Engineer: The site poses a chemical problem. An exposed strand offers greasy side chains and free backbone, but lysines and arginines crowd around it, with a lone acid among them. A binder has to cover the grease, satisfy the backbone and answer the positive charge all at once. The target is the ParB N-terminal domain-containing protein from Akkermansia, and the binder is a 94-residue minibinder.
Target sequence: MNKYAKAKLGEVPRSEMPQVGTCDAEESDDIPTGKLEFVSPDKLKKTQEKINKTKARGIANDWANAGKEPVLISRDNWILDGHHRVEAAKTLGKLVRVVRVDLPGRKALTKLQELEEEMDS
Starting binder sequence: NNFSEKDYDKVANKIAESLKISLKELGYTKDLIAFIVKKYLKEKGILKMVKRLTDKTIEDVIFKNMDDIYNYLKKIKENGGKFKEAEEEFKKAQ

Predicted starting complex, target first:
């Protein structure tokens, strides 16, 4: 059992979330990323327990720049990276640019945790 | 700028690809989206100010216009008569 397997999706502490963005995921041969999509933020499910509303508001106020960074999501719409961008998009009523990992949420999160460990070694 | 039909198809297809999953529940197919979006791009003059059609400029056009295009497609679906007309026009164009 890896060190991240016990937390339920939606209840993962920020400290346990992998620090892997879309660029890192796309460069890995082990992460099956798809093409850029635009999705409603209301369709996306948070993996992280808490979201910083002040950070999200800051992103919303700079959407022309901050909104260009794709959010990383799983096959079944779990947010893997970019929770504050999704919250900002909700506030603005705008679509989110996403890259989809073609794995279910738990498996996708585990793969990203493994990738983070590789990057750290 | 006077872009070709193939250029418009390229942009419309990229937009349709990026929206196909989000609009699937509303009964849109990728090809129907591309058909409607191609007309939208021409009618709104979206590409008039674009100097070159590169991957980067296409990406910028998409980001700048996607919310308006998405809302337009939703409004067509919310008006069942307009959606049916769009489907019929698409079928005739095949």
């Amino acid at each position: 059992m890896n060190k991240y397997a016990k937390a339920k999706l939606g209840e993962v502490p920020r400290s346990e979330m992998p620090q892997v963005g879309t660029c890192d995921a796309e460069e890995s041969d082990d992460i099956p990323t798809g093409k850029l999509e635009f999705v409603s933020p209301d369709k996306l499910k948070k993996t992280q327990e808490k979201i910083n509303k002040t950070k999200a508001r800051g992103i919303a106020n700079d959407w022309a720049n901050a909104g260009k960074e794709p959010v990383l999501i799983s096959r079944d719409n779990w947010i893997l990276d970019g929770h504050h961008r999704v919250e900002a998009a909700k506030t603005l009523g705008k679509l989110v640019r996403v890259v989809r990992v073609d794995l279910p949420g738990r498996k996708a999160l585990t793969k990203l945790q493994e990738l983070e460990e590789e990057m750290d070694s | 700028n006077n872009f070709s039909e193939k250029d418009y198809d390229k942009v419309a297809n990229k937009i349709a690809e990026s929206l196909k999953i989000s609009l699937k529940e509303l009964g849109y197919t990728k090809d129907l989206i591309a058909f409607i979006v191609k007309k939208y791009l021409k009618e709104k003059g979206i590409l008039k100010m674009v100097k070159r059609l590169t991957d980067k400029t296409i990406e910028d056009v998409i980001f700048k216009n996607m919310d308006d295009i998405y809302n337009y497609l939703k409004k067509i679906k919310e008006n069942g008569g307009k959606f049916k007309e769009a489907e019929e026009e698409f079928k005739k164009a095949q």

Analyst: Everything discussed here, structures and binding effects alike, is computed; nothing has been measured. On the target, the grease is mainly Phe38 on a strand and Leu95 in a loop. Lys43, Lys68, Lys94, Arg97 and Arg100 supply the positive charge, and Glu37 is the acid. The binder meets them with its helices 1 and 3. In the starting model, Ser18, Ser22 and Glu25 line helix 1, while Glu59, Ile62, Phe63, Met66, Asp67 and Tyr70 line helix 3.

Engineer: Start on helix 1 with Leu19→Gln. The leucine only grazes the target's Phe38 and Leu95. Does a polar side chain of similar length do as well?

Analyst: No, computed binding goes down by a large margin, and the starting design remains the current lead. The model gives no trustworthy placement for Gln19. Leucine's contacts with the target are too slight to explain so big a drop, so the cause stays open.

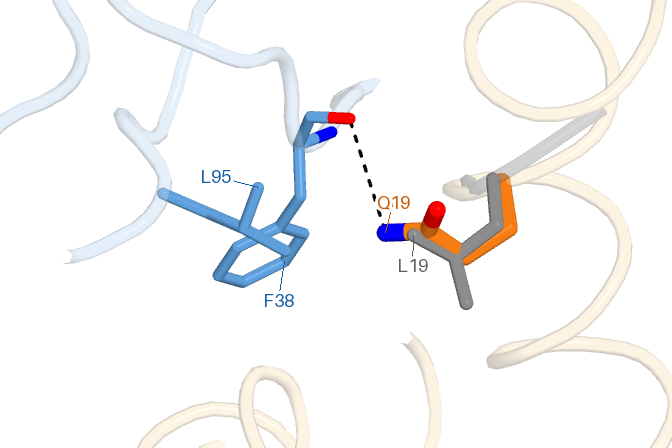
The Leu19→Gln substitution near target residues Phe38 and Leu95, with the old side chain in gray, the new one in orange and the target's residues in blue. Here and below, any dashes link polar atoms that lie close in one sampled model; the text goes by what most predictions agree on, which may be fewer bonds.

Engineer: Next is Glu25→Asp, also on helix 1. The glutamate forms a salt bridge with the target's Lys43. Aspartate keeps the charge on a shorter side chain.

Analyst: The score barely moves, so the lead is unchanged. Asp25 no longer holds a lasting contact with the target. Its shorter reach probably costs it the lysine, and the flat result suggests that this salt bridge adds little by itself.

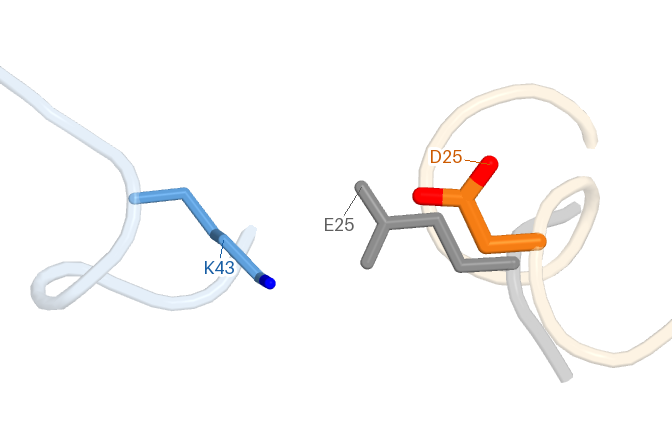
The Glu25→Asp substitution and target residue Lys43.

Engineer: Now helix 3, with Tyr70→Glu. The tyrosine lies against the target's Leu95, and the substitution puts a charge there.

Analyst: It is expected to hurt, and badly. The current lead keeps Tyr70. No reliable position emerges for Glu70, and the likely reason is polarity: a charged carboxylate is a poor partner for a leucine.

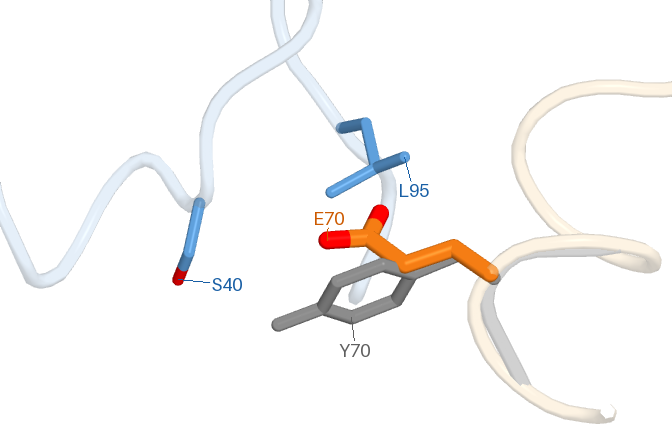
The Tyr70→Glu substitution, laid onto the earlier design's pose, with target residues Ser40 and Leu95.

Engineer: Phe63→Tyr adds just one hydroxyl. Phe63, on helix 3, rests on the target's Ala64, Gly67, Lys68 and Arg97. Is the extra polar group useful?

Analyst: Predicted affinity is much lower, and Phe63 stays in the lead. Tyr63 does gain a side-chain hydrogen bond to the backbone of the target's Trp63, and it still covers Lys68 and Arg97. But its contacts with Ala64 and Gly67 go, and so does the salt bridge between the binder's Glu59 and Arg97. The new hydrogen bond apparently doesn't repay those losses.

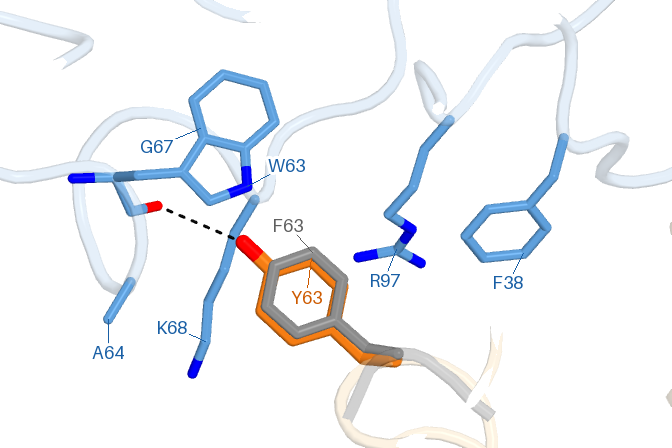
The Phe63→Tyr substitution among target residues Phe38, Trp63, Ala64, Gly67, Lys68 and Arg97.

Engineer: Back to position 25, this time with the charge reversed: Glu25→Arg. The glutamate is still paired with Lys43 in the lead.

Analyst: This one is far inferior by the score, so the glutamate stays. Arg25 has no dependable modelled position. Set beside the aspartate result, it suggests that losing the salt bridge is tolerable, while placing a positive charge near the target's lysine is not.

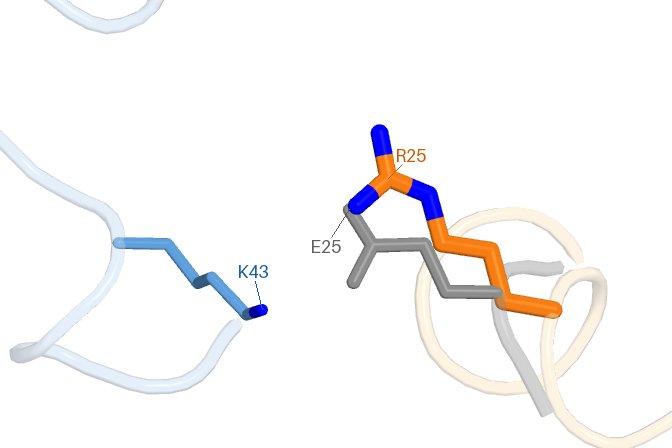
The Glu25→Arg substitution and target residue Lys43.

Engineer: Tyr70→Ile keeps position 70 greasy but removes the ring that covers Leu95. Is grease alone enough?

Analyst: Apparently not. Computed binding falls steeply, and the lead still carries Tyr70. Ile70 can't be placed with confidence either. Isoleucine is smaller and has no aromatic face, so it probably covers the leucine less well.

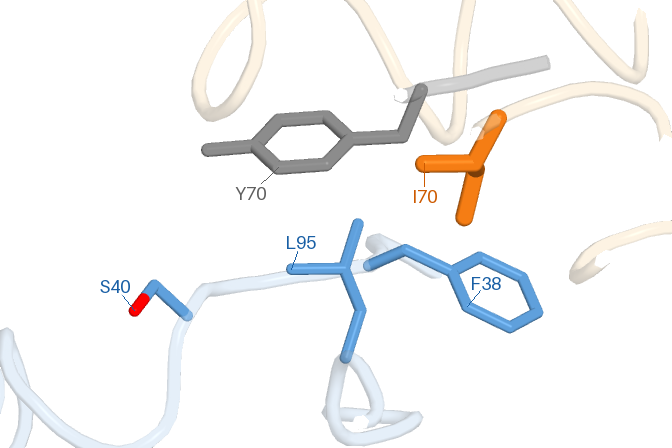
The Tyr70→Ile substitution with target residues Phe38, Ser40 and Leu95.

Engineer: Glu17→Tyr is at the edge of the interface on helix 1. The glutamate has only a marginal contact with the target's Lys35, so a larger side chain could add some.

Analyst: It adds contact, yet it is expected to hurt, by a clear but not extreme amount. Glu17 is retained. Tyr17 now lies against Lys35, but the substitution also removes a negative charge beside a lysine, which may be why the added contact doesn't pay.

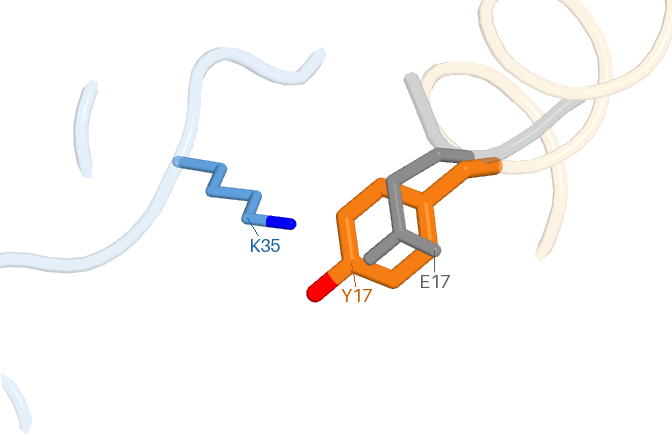
The Glu17→Tyr substitution and target residue Lys35.

Engineer: If position 70 wants a ring, Tyr70→Trp offers a bigger one against Leu95.

Analyst: Predicted affinity is lower again, though the drop is milder than with glutamate or isoleucine. Tyr70 remains in the lead. Trp70 keeps the contact with Leu95, so an aromatic side chain seems to suit this spot, with tryptophan perhaps larger than it can comfortably hold.

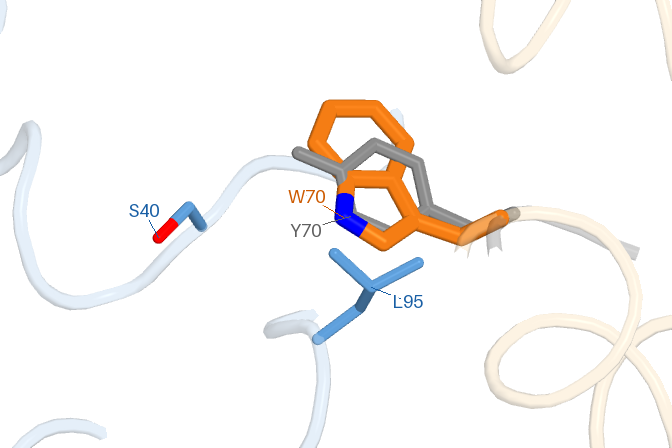
The Tyr70→Trp substitution with target residues Ser40 and Leu95.

Engineer: Phe63→Leu trims position 63 to a smaller greasy side chain. Phenylalanine is still covering Ala64, Gly67, Lys68 and Arg97.

Analyst: The leucine version is far inferior by the score, and the lead stands. Leu63 gets no trusted placement. A smaller, non-aromatic side chain probably makes less of the two long basic residues there.

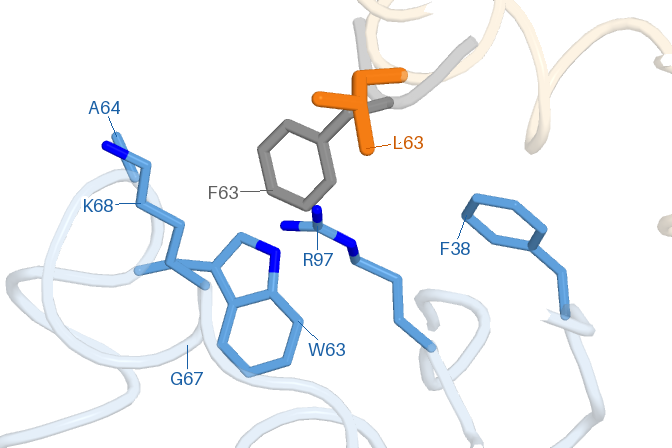
The Phe63→Leu substitution among target residues Phe38, Trp63, Ala64, Gly67, Lys68 and Arg97.

Engineer: Asp67→Tyr is one helical turn before Tyr70. The aspartate makes a salt bridge with the target's Lys94, and its side chain hydrogen-bonds to the backbone of Leu95. Can a tyrosine replace both?

Analyst: It is expected to hurt severely, so Asp67 stays. The model finds no convincing position for Tyr67. Tyrosine is neutral and can't form the salt bridge with Lys94, which is the plainest explanation.

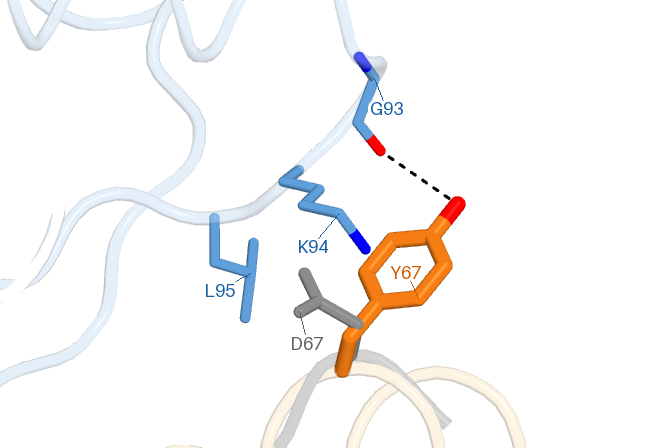
The Asp67→Tyr substitution with target residues Gly93, Lys94 and Leu95.

Engineer: Position 63 again, with a very different side chain: Phe63→Asp. It gives up all the ring's packing on Ala64, Gly67, Lys68 and Arg97 in exchange for a small acid.

Analyst: Computed binding goes up, and this version becomes the current lead. Asp63 forms a salt bridge with Arg97, while Glu59 loses its own. An acid probably suits this basic patch better than a ring does. Glu59's salt bridge also disappears in the tyrosine variant, so that loss alone doesn't decide the outcome.

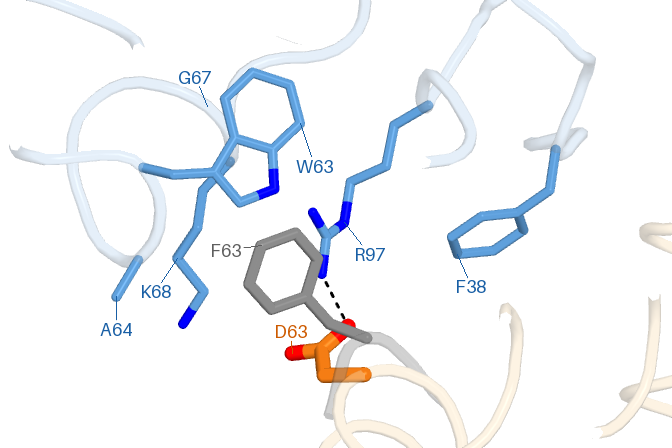
The Phe63→Asp substitution among target residues Phe38, Trp63, Ala64, Gly67, Lys68 and Arg97.

Engineer: With Asp63 in place, take Met66→Leu. The methionine, on helix 3, sits against the target's Phe38 and Leu95. Leucine is also greasy, but branched.

Analyst: The score drops sharply, and Met66 stays in the lead. Leu66 has no reliable modelled contacts. Since both side chains are greasy, the difference probably lies in shape, with the longer, unbranched methionine fitting better between the two residues.

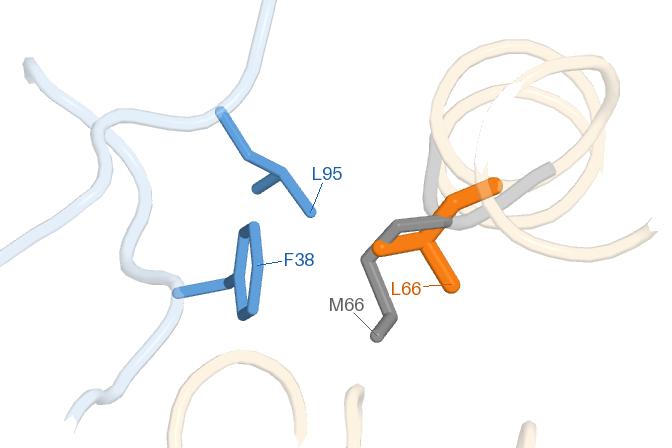
The Met66→Leu substitution with target residues Phe38 and Leu95.

Engineer: Then Met66→Phe, which puts a ring against Phe38 and Leu95 instead.

Analyst: That is also much worse by prediction, and the lead doesn't change. Phe66 isn't placed with confidence. A rigid ring may not fit where the flexible methionine does.

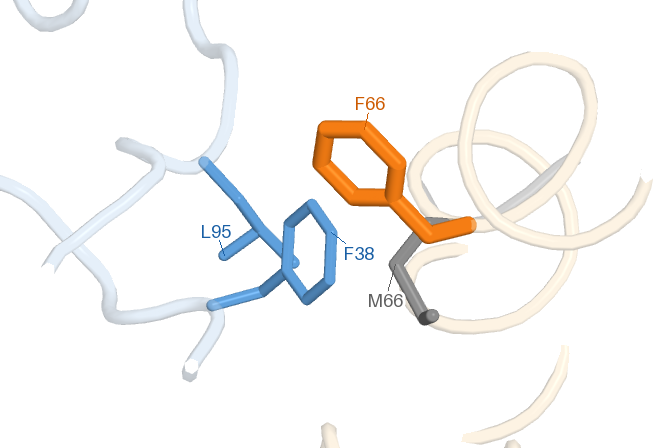
The Met66→Phe substitution with target residues Phe38 and Leu95.

Engineer: Ile21→Arg returns to helix 1. The isoleucine lies against the target's Glu37, a greasy side chain next to an acid. But Arg100 is nearby too, so is a positive charge wise?

Analyst: It is expected to help, and the current lead now carries Arg21 along with Asp63. Arg21 makes a salt bridge with Glu37 and packs along Arg100, despite the like charge there. Pairing with the acid probably outweighs that repulsion.

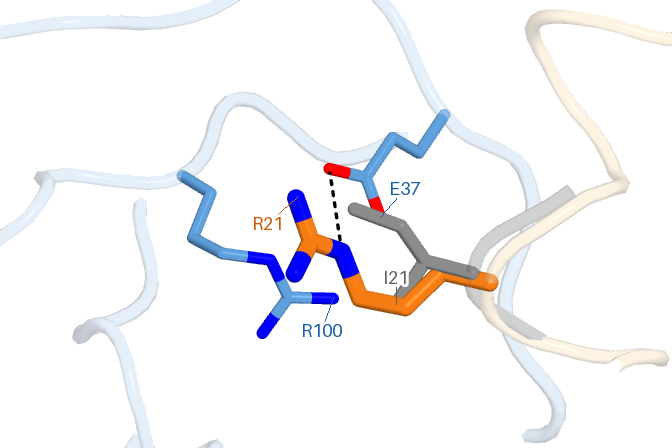
The Ile21→Arg substitution with target residues Glu37 and Arg100.

Engineer: Arg21→Gly tests the same position by removing the side chain altogether, along with its salt bridge to Glu37 and its packing on Arg100.

Analyst: Predicted affinity is far lower, so Arg21 stays. Gly21 keeps no steady contact with the target. With no side chain it can neither pair with Glu37 nor cover Arg100, which fits the idea that the arginine is useful here.

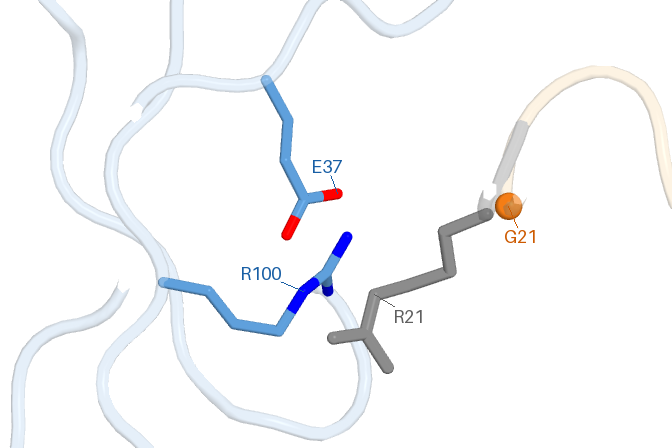
The Arg21→Gly substitution with target residues Glu37 and Arg100.

Engineer: Ser22→Asn is one position along. The serine side chain hydrogen-bonds to the backbone of the target's Phe38. Asparagine is larger and can form more hydrogen bonds.

Analyst: It is far inferior by the score, and Ser22 remains. Yet the model shows more contacts, not fewer. Asn22 packs on Val39 and hydrogen-bonds to the backbone of Ser40 and to Lys43, and the binder's Tyr70 picks up a hydrogen bond to Ser40. What disappears is the serine's bond to Phe38. The contact list doesn't account for the size of the drop, and it warns against judging a design by counting hydrogen bonds.

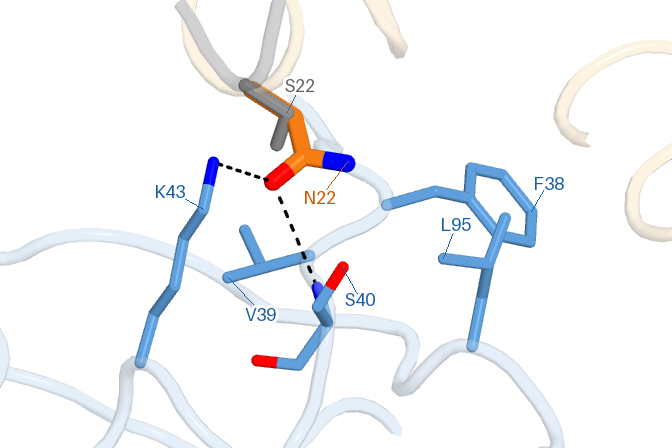
The Ser22→Asn substitution with target residues Phe38, Val39, Ser40, Lys43 and Leu95.

Engineer: Leu19→Met revisits the position where glutamine was tried. The leucine still only grazes Phe38 and Leu95, but methionine at least stays greasy.

Analyst: Computed binding still goes down heavily, and Leu19 is kept. Met19 just grazes Leu95. Polarity can't be the whole story, because a greasy replacement fails to hold the score too, and the contacts with the target remain too slight to explain it.

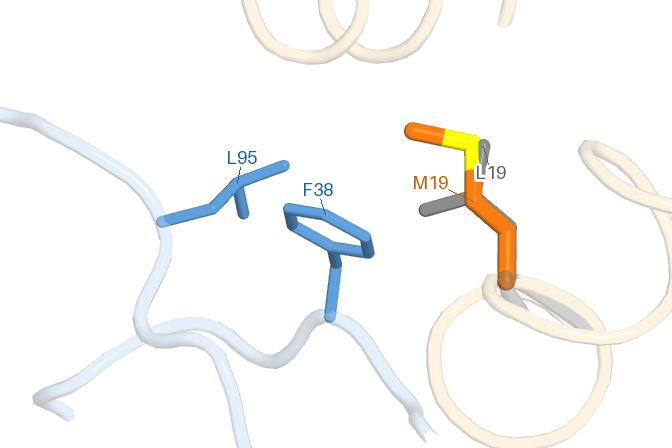
The Leu19→Met substitution with target residues Phe38 and Leu95.

Engineer: Ser18→Met is at the start of the helix 1 contact. The serine packs on Phe38 and shares a backbone-to-backbone hydrogen bond with it. Does a long greasy side chain disturb that?

Analyst: The hydrogen bond survives, and the methionine version is superior by the score. It becomes the current lead, with Met18, Arg21 and Asp63 together. Met18 now covers Leu36 as well as Phe38. The gain probably comes from the extra greasy surface, since the backbone bond is the same in both.

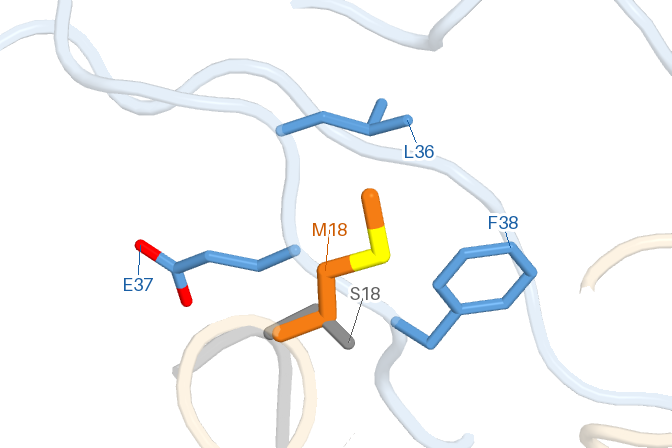
The Ser18→Met substitution with target residues Leu36, Glu37 and Phe38.

Engineer: Met18→Leu then asks whether methionine itself matters, or just any greasy side chain on Leu36 and Phe38.

Analyst: The two are about level, so the lead keeps Met18. Leu18 makes the same contacts with Leu36 and Phe38, including the backbone hydrogen bond, and Arg21 also packs on Glu37. Greasy cover seems to be what counts here, rather than one exact shape.

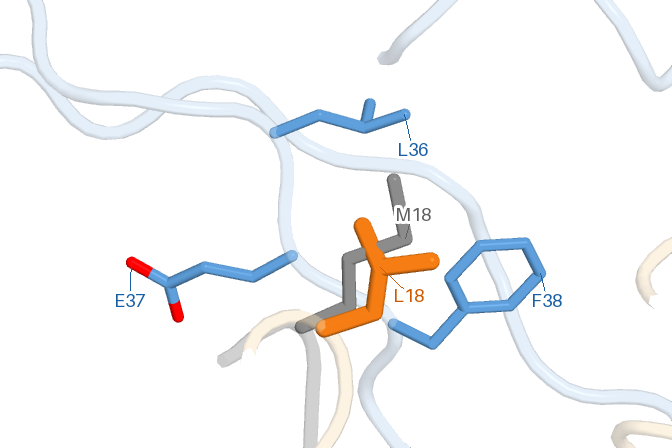
The Met18→Leu substitution with target residues Leu36, Glu37 and Phe38.

Engineer: So which design comes out on top, and how does it compare with the start?

Analyst: The best is the lead with Ser18→Met, Ile21→Arg and Phe63→Asp, and its predicted affinity is far higher than the starting design's. In its model, which is a confident one, Asp63 forms salt bridges with both Lys68 and Arg97.
Final binder sequence: NNFSEKDYDKVANKIAEMLKRSLKELGYTKDLIAFIVKKYLKEKGILKMVKRLTDKTIEDVIDKNMDDIYNYLKKIKENGGKFKEAEEEFKKAQ

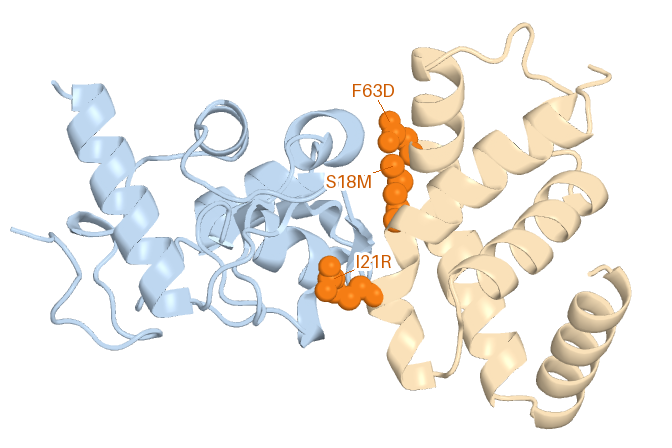
The whole final complex, with the target in pale blue, the binder in pale orange, and the side chains that differ from the start as orange spheres.

Engineer: What does this target want from a binder?

Analyst: The predictions favor two helices that cover the grease and match each charge with its opposite. On helix 1, position 18 wants a greasy side chain over Leu36 and Phe38, and methionine and leucine serve equally. Position 21 favors arginine, which pairs with Glu37. Position 22 favors a small serine bonded to the Phe38 backbone. At position 25 an acid is safe near Lys43 and arginine is not, though the salt bridge itself seems to matter little.

On helix 3, position 63 favors aspartate facing Lys68 and Arg97 over any of the greasy or aromatic side chains tried. Position 66 favors methionine against Phe38, and both leucine and phenylalanine score far lower. Position 67 favors aspartate, which answers Lys94 and the Leu95 backbone, though only tyrosine was tried against it. Position 70 favors tyrosine over Leu95; tryptophan costs less than isoleucine or glutamate.

The things to avoid are a positive charge near Lys43, a charged side chain on Leu95, and trading away an acid beside a lysine for more contact. Leave Leu19 alone too, even though its contacts don't show why it matters. More contacts don't guarantee a better prediction, as Ser22→Asn shows, and whether any of these designs really binds is still unknown.